The target is an mRNA interferase toxin of the RelE/StbE family, from a type II toxin-antitoxin system in candidate-phyla bacteria. Its binding site is mostly helical, with some strand alongside.

Target, possibly a single domain: MKIISIKISSHYAKTFDCLPQRAQRKAIEKIKVFQENPFDLSLRTHPLSGKEYKTWAFWIDFRYRIKFFFLSEREVLFLEAGTHSIYK

Starting nanobody (VHH), 122 residues: EVQLQASGGGFVQPGGSLRLSCAASGSISIFLSVGWFRQAPGKEREFVSAIRLVGSTGSYYADSVKGRFTISRDNSKNTVYLQMNSLRAEDTATYYCAPYLKGSKEPFADYWGQGTQVTVSS

Predicted complex (target, then binder):
Amino acid sequence: MKIISIKISSHYAKTFDCLPQRAQRKAIEKIKVFQENPFDLSLRTHPLSGKEYKTWAFWIDFRYRIKFFFLSEREVLFLEAGTHSIYK
Amino acid sequence: EVQLQASGGGFVQPGGSLRLSCAASGSISIFLSVGWFRQAPGKEREFVSAIRLVGSTGSYYADSVKGRFTISRDNSKNTVYLQMNSLRAEDTATYYCAPYLKGSKEPFADYWGQGTQVTVSS
């Protein structure tokens, strides 16, 4: 199921800029995969604790993640990029 | 297929102007910055201009185009523009748009299509 709309927060943009450039490049590659199928196995997409918020994350690589929220079945909001510490 | 599609090229006399468009199939802002690149036959692809789309906006230009080219975005559309003025024969190339990372020399080839041809005839 393709994602048709990705909205971004200012916090996501700021935290993305803090990633090492290699991780930034990998993130852009992974976002293409995410748009085609957010549950592609390579992304390891998973829900985070606090189900009332319905917050999810997928992997950029083994160190870095993107945290996001489903606005609808095919629309998401990117919240933050960083290490797994962003799960808090 | 490709996420970003360049259009608006054509034939123009030296000193003339063209406006190129870079349209996204989804939200263009997900890339945070988008850049224009060009490639002439037998030459390597080179950076032309880039724009930051989210947060503190900013524009960057290769020295060869400063003062002649202007990059911009459309508030109501998912499009980035490159206004090219005072065109010269050496601007003849195929123009592509792609995601841009500041300081990166390598464009994201997976995001551009056939490009758009700009020919400045003598």

Numbering is sequential along each chain. All structures and binding effects here are computed, not measured.

The target's helices present nonpolar Ala13, Phe16, Ile28 and Ile31 among polar residues such as Asp17, Gln21, Gln24, Arg25, Glu29 and Lys32, while the strand adds Ile6 and Ile8. Each candidate makes swaps in the template, the best binder so far, and is compared with it.

## Candidate 1

The complex with the binder bearing p.Phe31Leu, p.Leu101His, p.Ser104Asp and p.Tyr111Ile is predicted to be far looser than with the template. In the template's CDR3, Leu101 lies against target Phe16, Gln24, Arg25 and Ile28, Ser104 hydrogen-bonds to Arg25, and Tyr111 covers Ile28 and Lys32. CDR1 Phe31 only grazes Ile28. The candidate has no reliable pose, and no swap can be singled out.

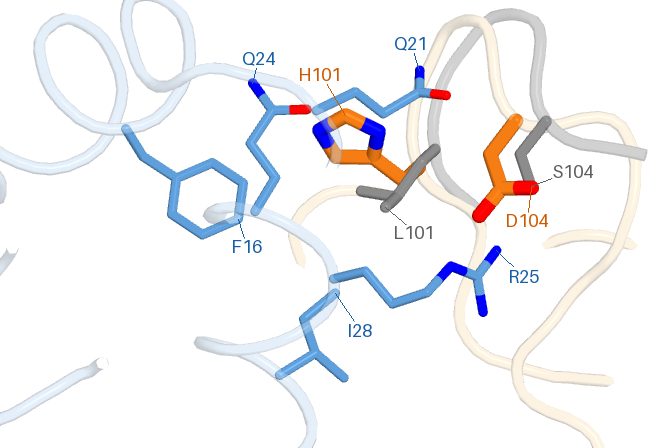
p.Leu101His and p.Ser104Asp are laid onto the template's pose near target Phe16, Arg25 and Ile28, with old side chains gray, new ones orange and target residues blue. Each close-up shows one of several predicted models, with close polar atoms joined by dashes; the text counts only contacts that most of the models share.

## Candidate 2

The binder is altered by p.Leu53Val, p.Gly58Ala, p.Leu101Val and p.Asp110Asn. Its predicted grip loosens greatly, and its placement becomes uncertain. CDR2 Leu53 and Gly58 have no lasting target contact to lose. Valine shortens the side chain facing target Phe16, while asparagine neutralizes CDR3 Asp110, whose backbone bonds to target Lys32. Their effects cannot be separated.

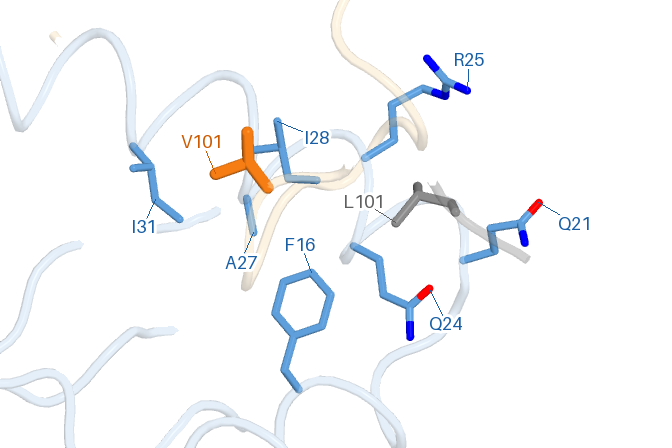
p.Leu101Val is laid onto the template's pose beside target Phe16, Gln24, Arg25 and Ile28.

## Candidate 3

With p.Glu106Asp, predicted affinity worsens sharply. CDR3 Glu106 bonds to target Arg25 through its backbone, but the candidate finds no dependable pose. Aspartate keeps the charge and is one methylene shorter, so it may favor a different loop shape.

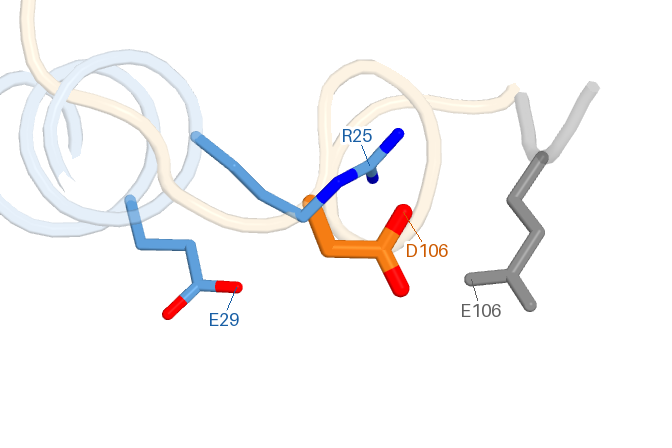
p.Glu106Asp is laid onto the template's pose near target Arg25 and Glu29.

## Candidate 4

Together, p.Arg52Lys, p.Leu101Phe, p.Lys102Pro and p.Glu106Val seem to hurt modelled binding badly, leaving no trustworthy pose. In the template, CDR2 Arg52 forms a salt bridge with target Asp17, and the backbones of Lys102 and Glu106 bond to target Gln21 and Arg25. Lysine offers fewer hydrogen bonds than arginine, phenylalanine adds bulk and proline constrains the loop. Any could contribute.

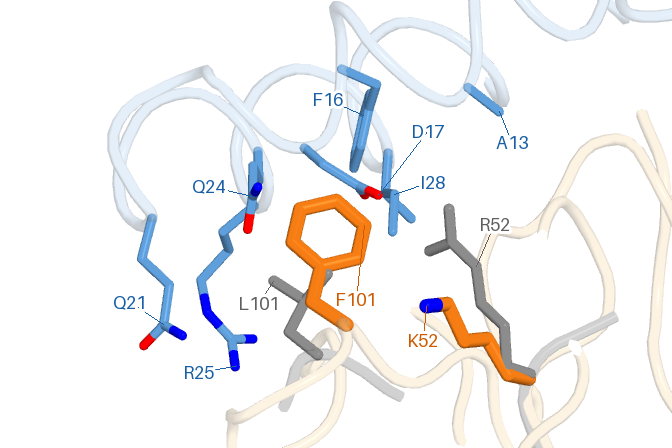
p.Leu101Phe and p.Arg52Lys are laid onto the template's pose near target Phe16, Asp17 and Ile28.

## Candidate 5

The binder with p.Val54Ile, p.Ser56Gly, p.Ser104Gly and p.Asp110Asn is predicted to be a much weaker hit than the template. CDR2 Val54 rests against target Ile8 and Ala13, while Ser56 makes no regular contact. Glycine removes the Ser104 hydroxyl that bonds to target Arg25, and both glycines may make their loops floppier. With no settled pose, the cause stays open.

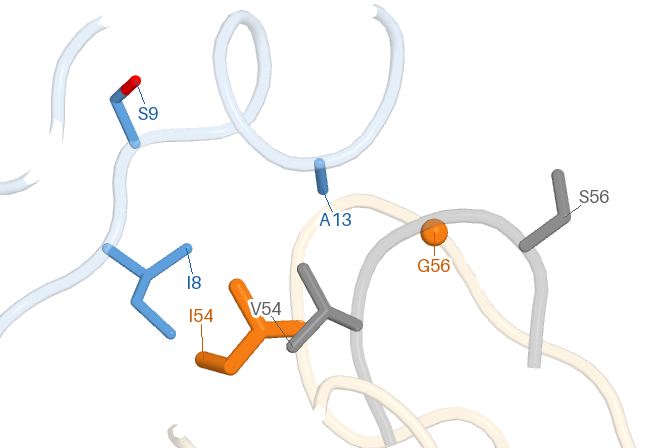
p.Val54Ile and p.Ser56Gly are shown with target Ile8, Ser9 and Ala13.

## Candidate 6

With p.Ser33Asn, predicted affinity decreases. Neither serine nor asparagine at this CDR1 position touches the target consistently, so the contacts do not explain the loss.

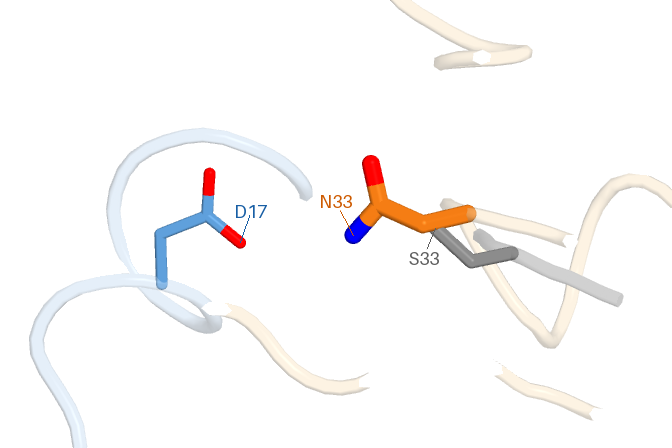
p.Ser33Asn is shown with target Asp17.

## Candidate 7

The complex carrying p.Leu101Val and p.Glu106Asp is expected to be far looser than the template's. Both template residues meet target Arg25, and no clear pose survives their replacement. Aspartate does similar harm alone, so this says little about valine.

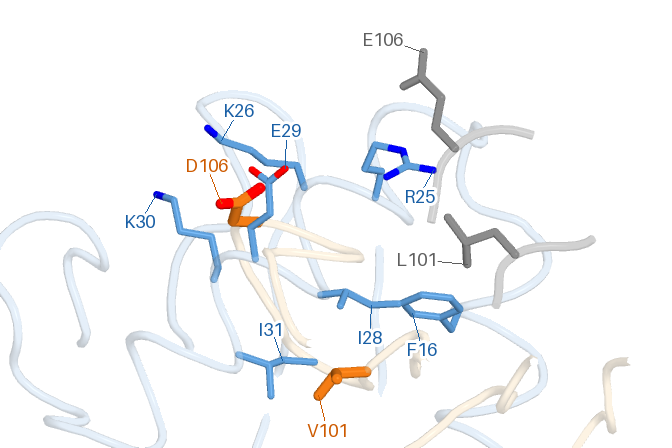
p.Leu101Val and p.Glu106Asp are laid onto the template's pose near target Phe16, Arg25 and Ile28.

## Candidate 8

The binder takes p.Leu101Val and p.Pro107Gly. Its computed grip loosens greatly, with no convincing pose. CDR3 Pro107 only brushes target Arg25, but its ring restricts the backbone. Glycine may release that restraint, although the shorter side chain at 101 could also matter.

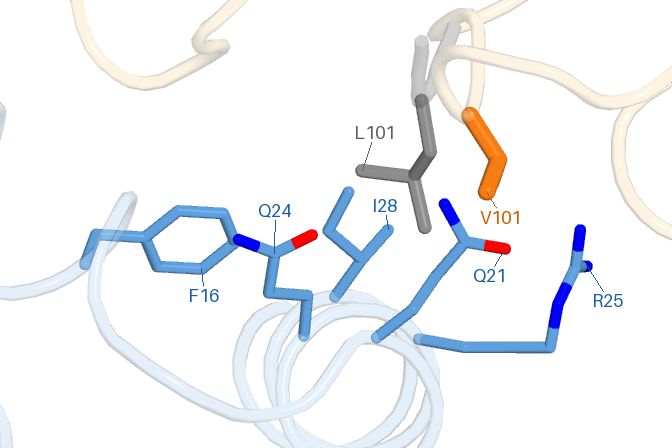
p.Leu101Val is laid onto the template's pose among target Phe16, Gln21, Gln24, Arg25 and Ile28.

## Candidate 9

For p.Ser56Gly with p.Glu106Asp, predicted affinity falls steeply and the pose is unresolved. Ser56 has no stable contact to give up, so the swap at 106, whose backbone holds target Arg25, could account for the result.

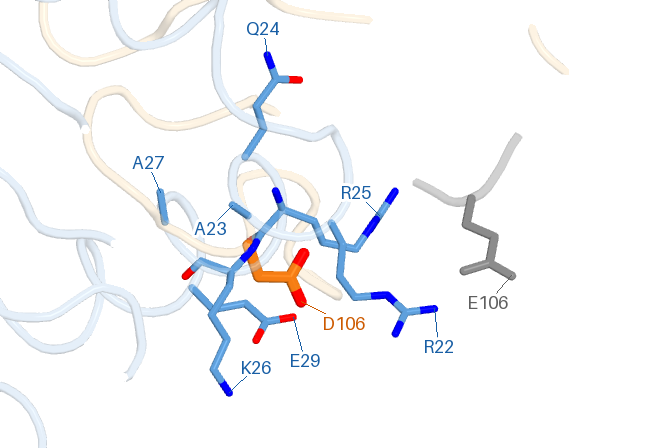
p.Glu106Asp is laid onto the template's pose beside target Arg25, Lys26 and Glu29.

## Candidate 10

By prediction, p.Leu101Glu hurts binding severely, and no credible pose emerges. The swap puts a carboxylate where leucine meets target Phe16 and Ile28. Burying that charge probably costs more than nearby Arg25 can repay.

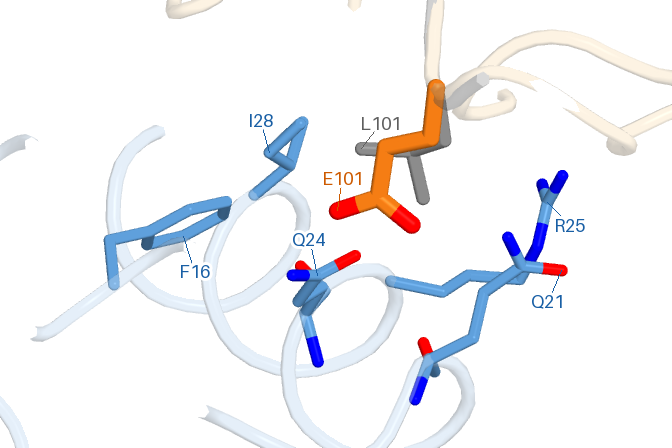
p.Leu101Glu is laid onto the template's pose near target Phe16, Arg25 and Ile28.

## Candidate 11

The binder with p.Leu32Tyr, p.Ser104Ala, p.Glu106Phe and p.Tyr111His is a far weaker predicted hit, with no firm placement. CDR1 Leu32 nestles against target Ala13 and Phe16, where tyrosine may be too large. The other swaps remove the hydroxyl bonding to target Arg25, replace Glu106 and shrink the ring over target Ile28. None is tested separately.

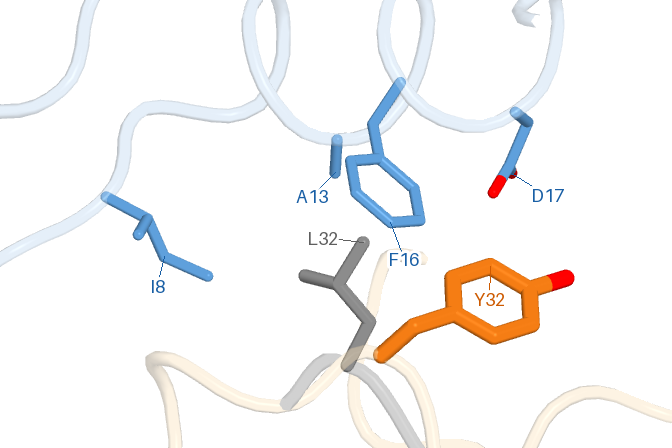
p.Leu32Tyr is laid onto the template's pose near target Ala13, Phe16 and Asp17.

## Candidate 12

Given p.Ser33Asn, p.Val34Met, p.Leu101Val and p.Phe108Val, affinity is expected to increase. Val101 leaves target Phe16 and Ile28 and sits against Gln21, Gln24 and Arg25. CDR3 Val108 keeps the contact with Ile28 but gives up Arg25. Binder Gly103 and Pro107 gain backbone hydrogen bonds to Gln21 and Arg25 respectively, and binder Glu1 gains a salt bridge with Lys32. CDR1 positions 33 and 34 still make no lasting contact.

The smaller side chains may let CDR3 settle differently. Since Asn33 and Val101 both appear in earlier losses, the gain seems to depend on the combination. All four swaps enter the template.

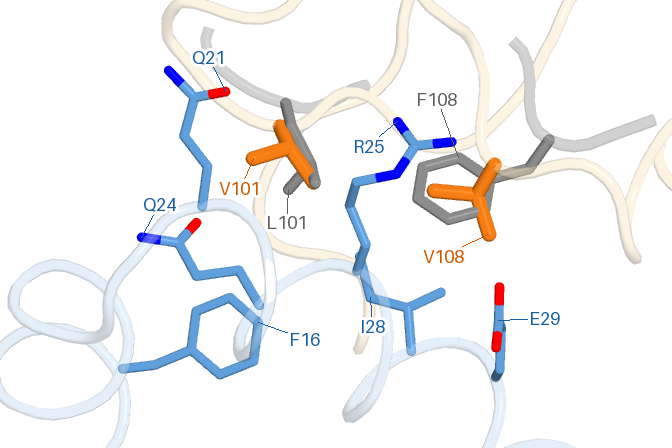
p.Leu101Val and p.Phe108Val are shown with target Gln21, Gln24, Arg25 and Ile28.

## Candidate 13

The complex with p.Ser29Tyr, p.Ile30Leu, p.Val54Ile and p.Asp110Ser is predicted to be looser than the template's. CDR1 Leu30 extends from target Ile6 to Ile31 and Phe78, Ile54 presses more closely on Ile8, and Tyr29, like serine, just skims Ile8. Ser110 keeps the backbone bond to Lys32 and removes a negative charge near Glu29. These changes look favorable and do not explain the loss.

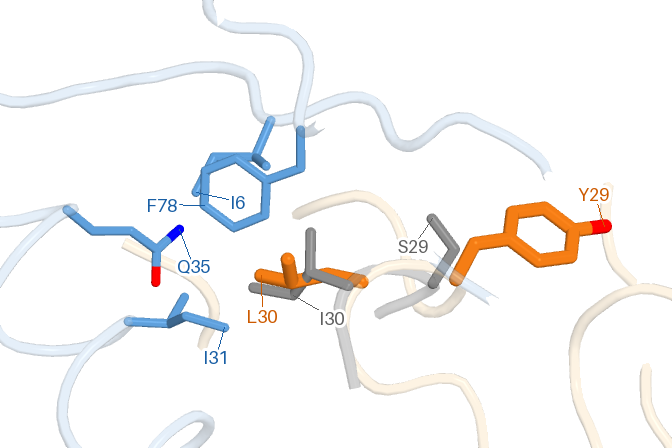
p.Ile30Leu and p.Ser29Tyr are shown with target Ile6, Ile31 and Phe78.

## Candidate 14

The binder is altered by p.Gly58Lys and p.Asp110Ala. Its modelled grip tightens. Ala110 retains the backbone bond to target Lys32 without aspartate's charge beside Glu29, and binder Glu1 gains contact with target Glu36. Lys58, like glycine, makes no regular contact. Reduced repulsion may help, but the swap is not isolated, and Ser110 removes the same charge in a losing candidate. Both swaps join the template.

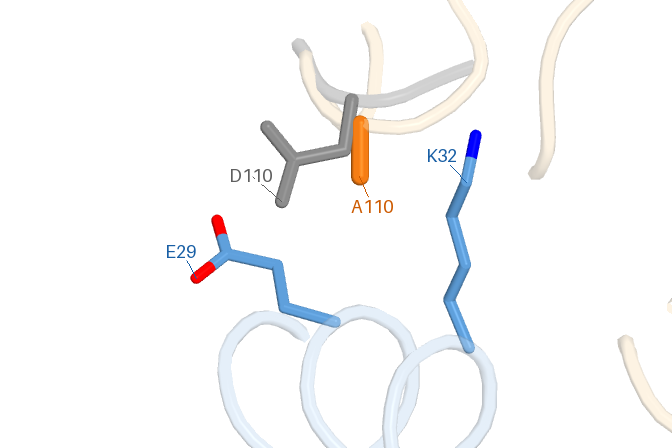
p.Asp110Ala is shown with target Glu29 and Lys32.

## Candidate 15

With p.Arg52Ile and p.Glu106Asp, computed affinity worsens greatly. Isoleucine cannot form the salt bridge with target Asp17, while Asp106 keeps the backbone bond to Arg25. Binder Val54 gains contact with Ala13, but Ile30 loses the template's contacts with Ile31 and Phe78, and Glu1 leaves Glu36. The broken bridge plausibly matters, though Asp106 hurts the starting design unaided.

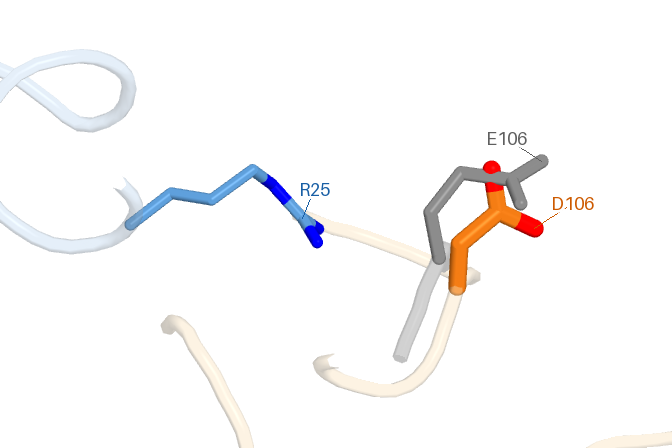
p.Glu106Asp is shown with target Arg25.

## Candidate 16

The swap p.Ile30Phe seems to help predicted binding. Isoleucine touches target Ile6, Ile31 and Phe78, whereas phenylalanine touches only the isoleucines. Its broad ring probably fits this nonpolar patch better despite leaving Phe78. The template adopts Phe30.

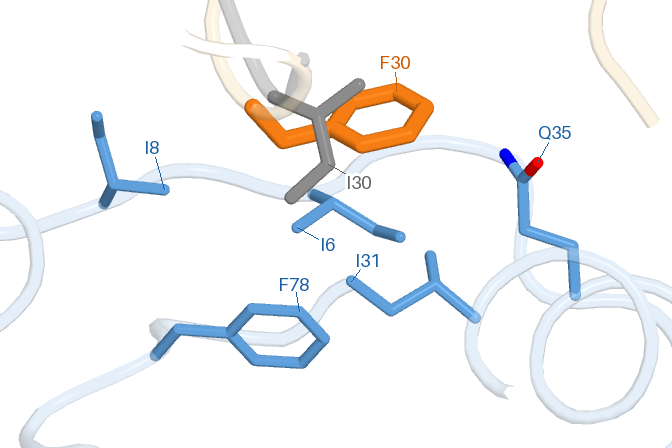
p.Ile30Phe is shown with target Ile6, Ile8, Ile31 and Phe78.

## Candidate 17

The binder with p.Phe30Leu and p.Val101His is expected to be a much weaker hit, and its pose is uncertain. Leucine removes the ring lying on target Ile6 and Ile31. Histidine brings a larger, polar group to where valine fits against Gln21, Gln24 and Arg25. Either or both may be responsible.

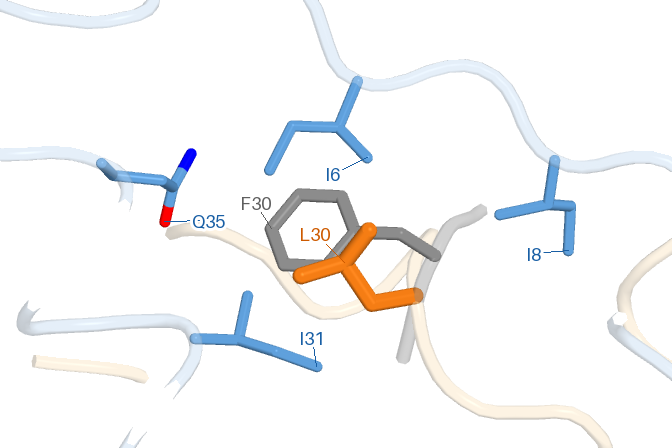
p.Phe30Leu is shown with target Ile6, Ile8 and Ile31.

## Candidate 18

With p.Val101Phe, predicted affinity drops sharply. The ring reaches target Phe16 and Ile28, keeps Gln24 and Arg25, and loses Gln21. These are the starting leucine's partners, which suggests that extra bulk undoes the CDR3 fit reached with valine.

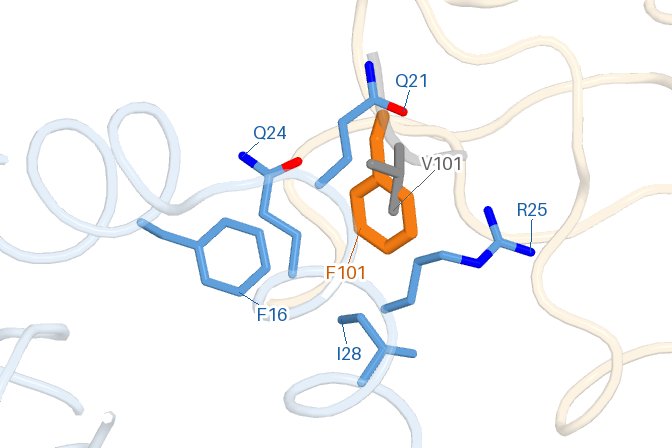
p.Val101Phe is shown with target Phe16, Gln24, Arg25 and Ile28.

## Candidate 19

The complex bearing p.Val54Thr and p.Pro99Asp is predicted to be far looser, with no reliable pose. Val54 only grazes target Ile8, while CDR3 Pro99 rests on Ile28. Trading that rigid, nonpolar ring for a charge is the likelier cause, though neither swap is tested alone.

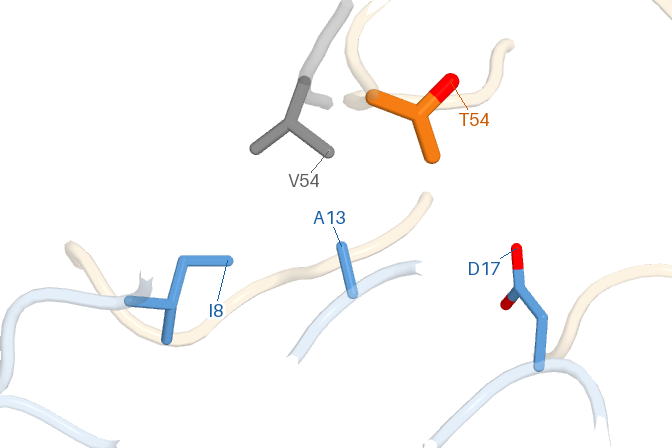
p.Val54Thr is shown with target Ile8, Ala13 and Asp17.

## The resulting design

Candidate 16 is the best overall, carrying p.Ile30Phe, p.Ser33Asn, p.Val34Met, p.Gly58Lys, p.Leu101Val, p.Phe108Val and p.Asp110Ala. Its interface is modelled with confidence, and its predicted binding is far better than the starting design's.

Final sequence: EVQLQASGGGFVQPGGSLRLSCAASGSISFFLNMGWFRQAPGKEREFVSAIRLVGSTKSYYADSVKGRFTISRDNSKNTVYLQMNSLRAEDTATYYCAPYVKGSKEPVAAYWGQGTQVTVSS

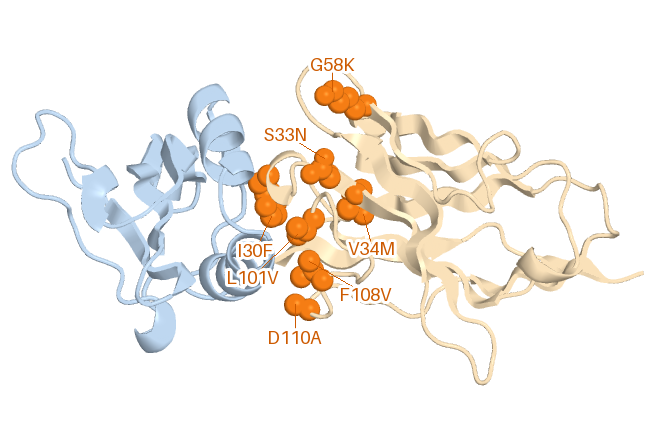
The whole final complex shows the target in pale blue, the binder in pale orange and side chains that differ from the start as orange spheres.

The predictions favor nonpolar cover for the target's hydrophobic patches: an aromatic ring at binder position 30 for Ile6 and Ile31, Leu32 for Ala13 and Phe16, and Phe31, Pro99, Val108 and Tyr111 around Ile28. At 101 they favor a compact valine against Gln21, Gln24 and Arg25, though only alongside the swaps that arrive with it.

Among polar contacts, the favored design pairs binder Arg52 with target Asp17 and binder Glu1 with target Lys32. Target Arg25 is held by Ser104 and the backbones of Glu106 and Pro107. Position 110 reaches target Lys32 through its backbone, so a small, uncharged alanine serves there.

The predictions argue against a carboxylate or bulky ring at 101 and against shortening Glu106 to aspartate. Replacing Arg52, Pro99, Ser104 or Pro107 also looks risky, although those swaps are only tested in combinations. Touching more target residues does not by itself improve predicted binding.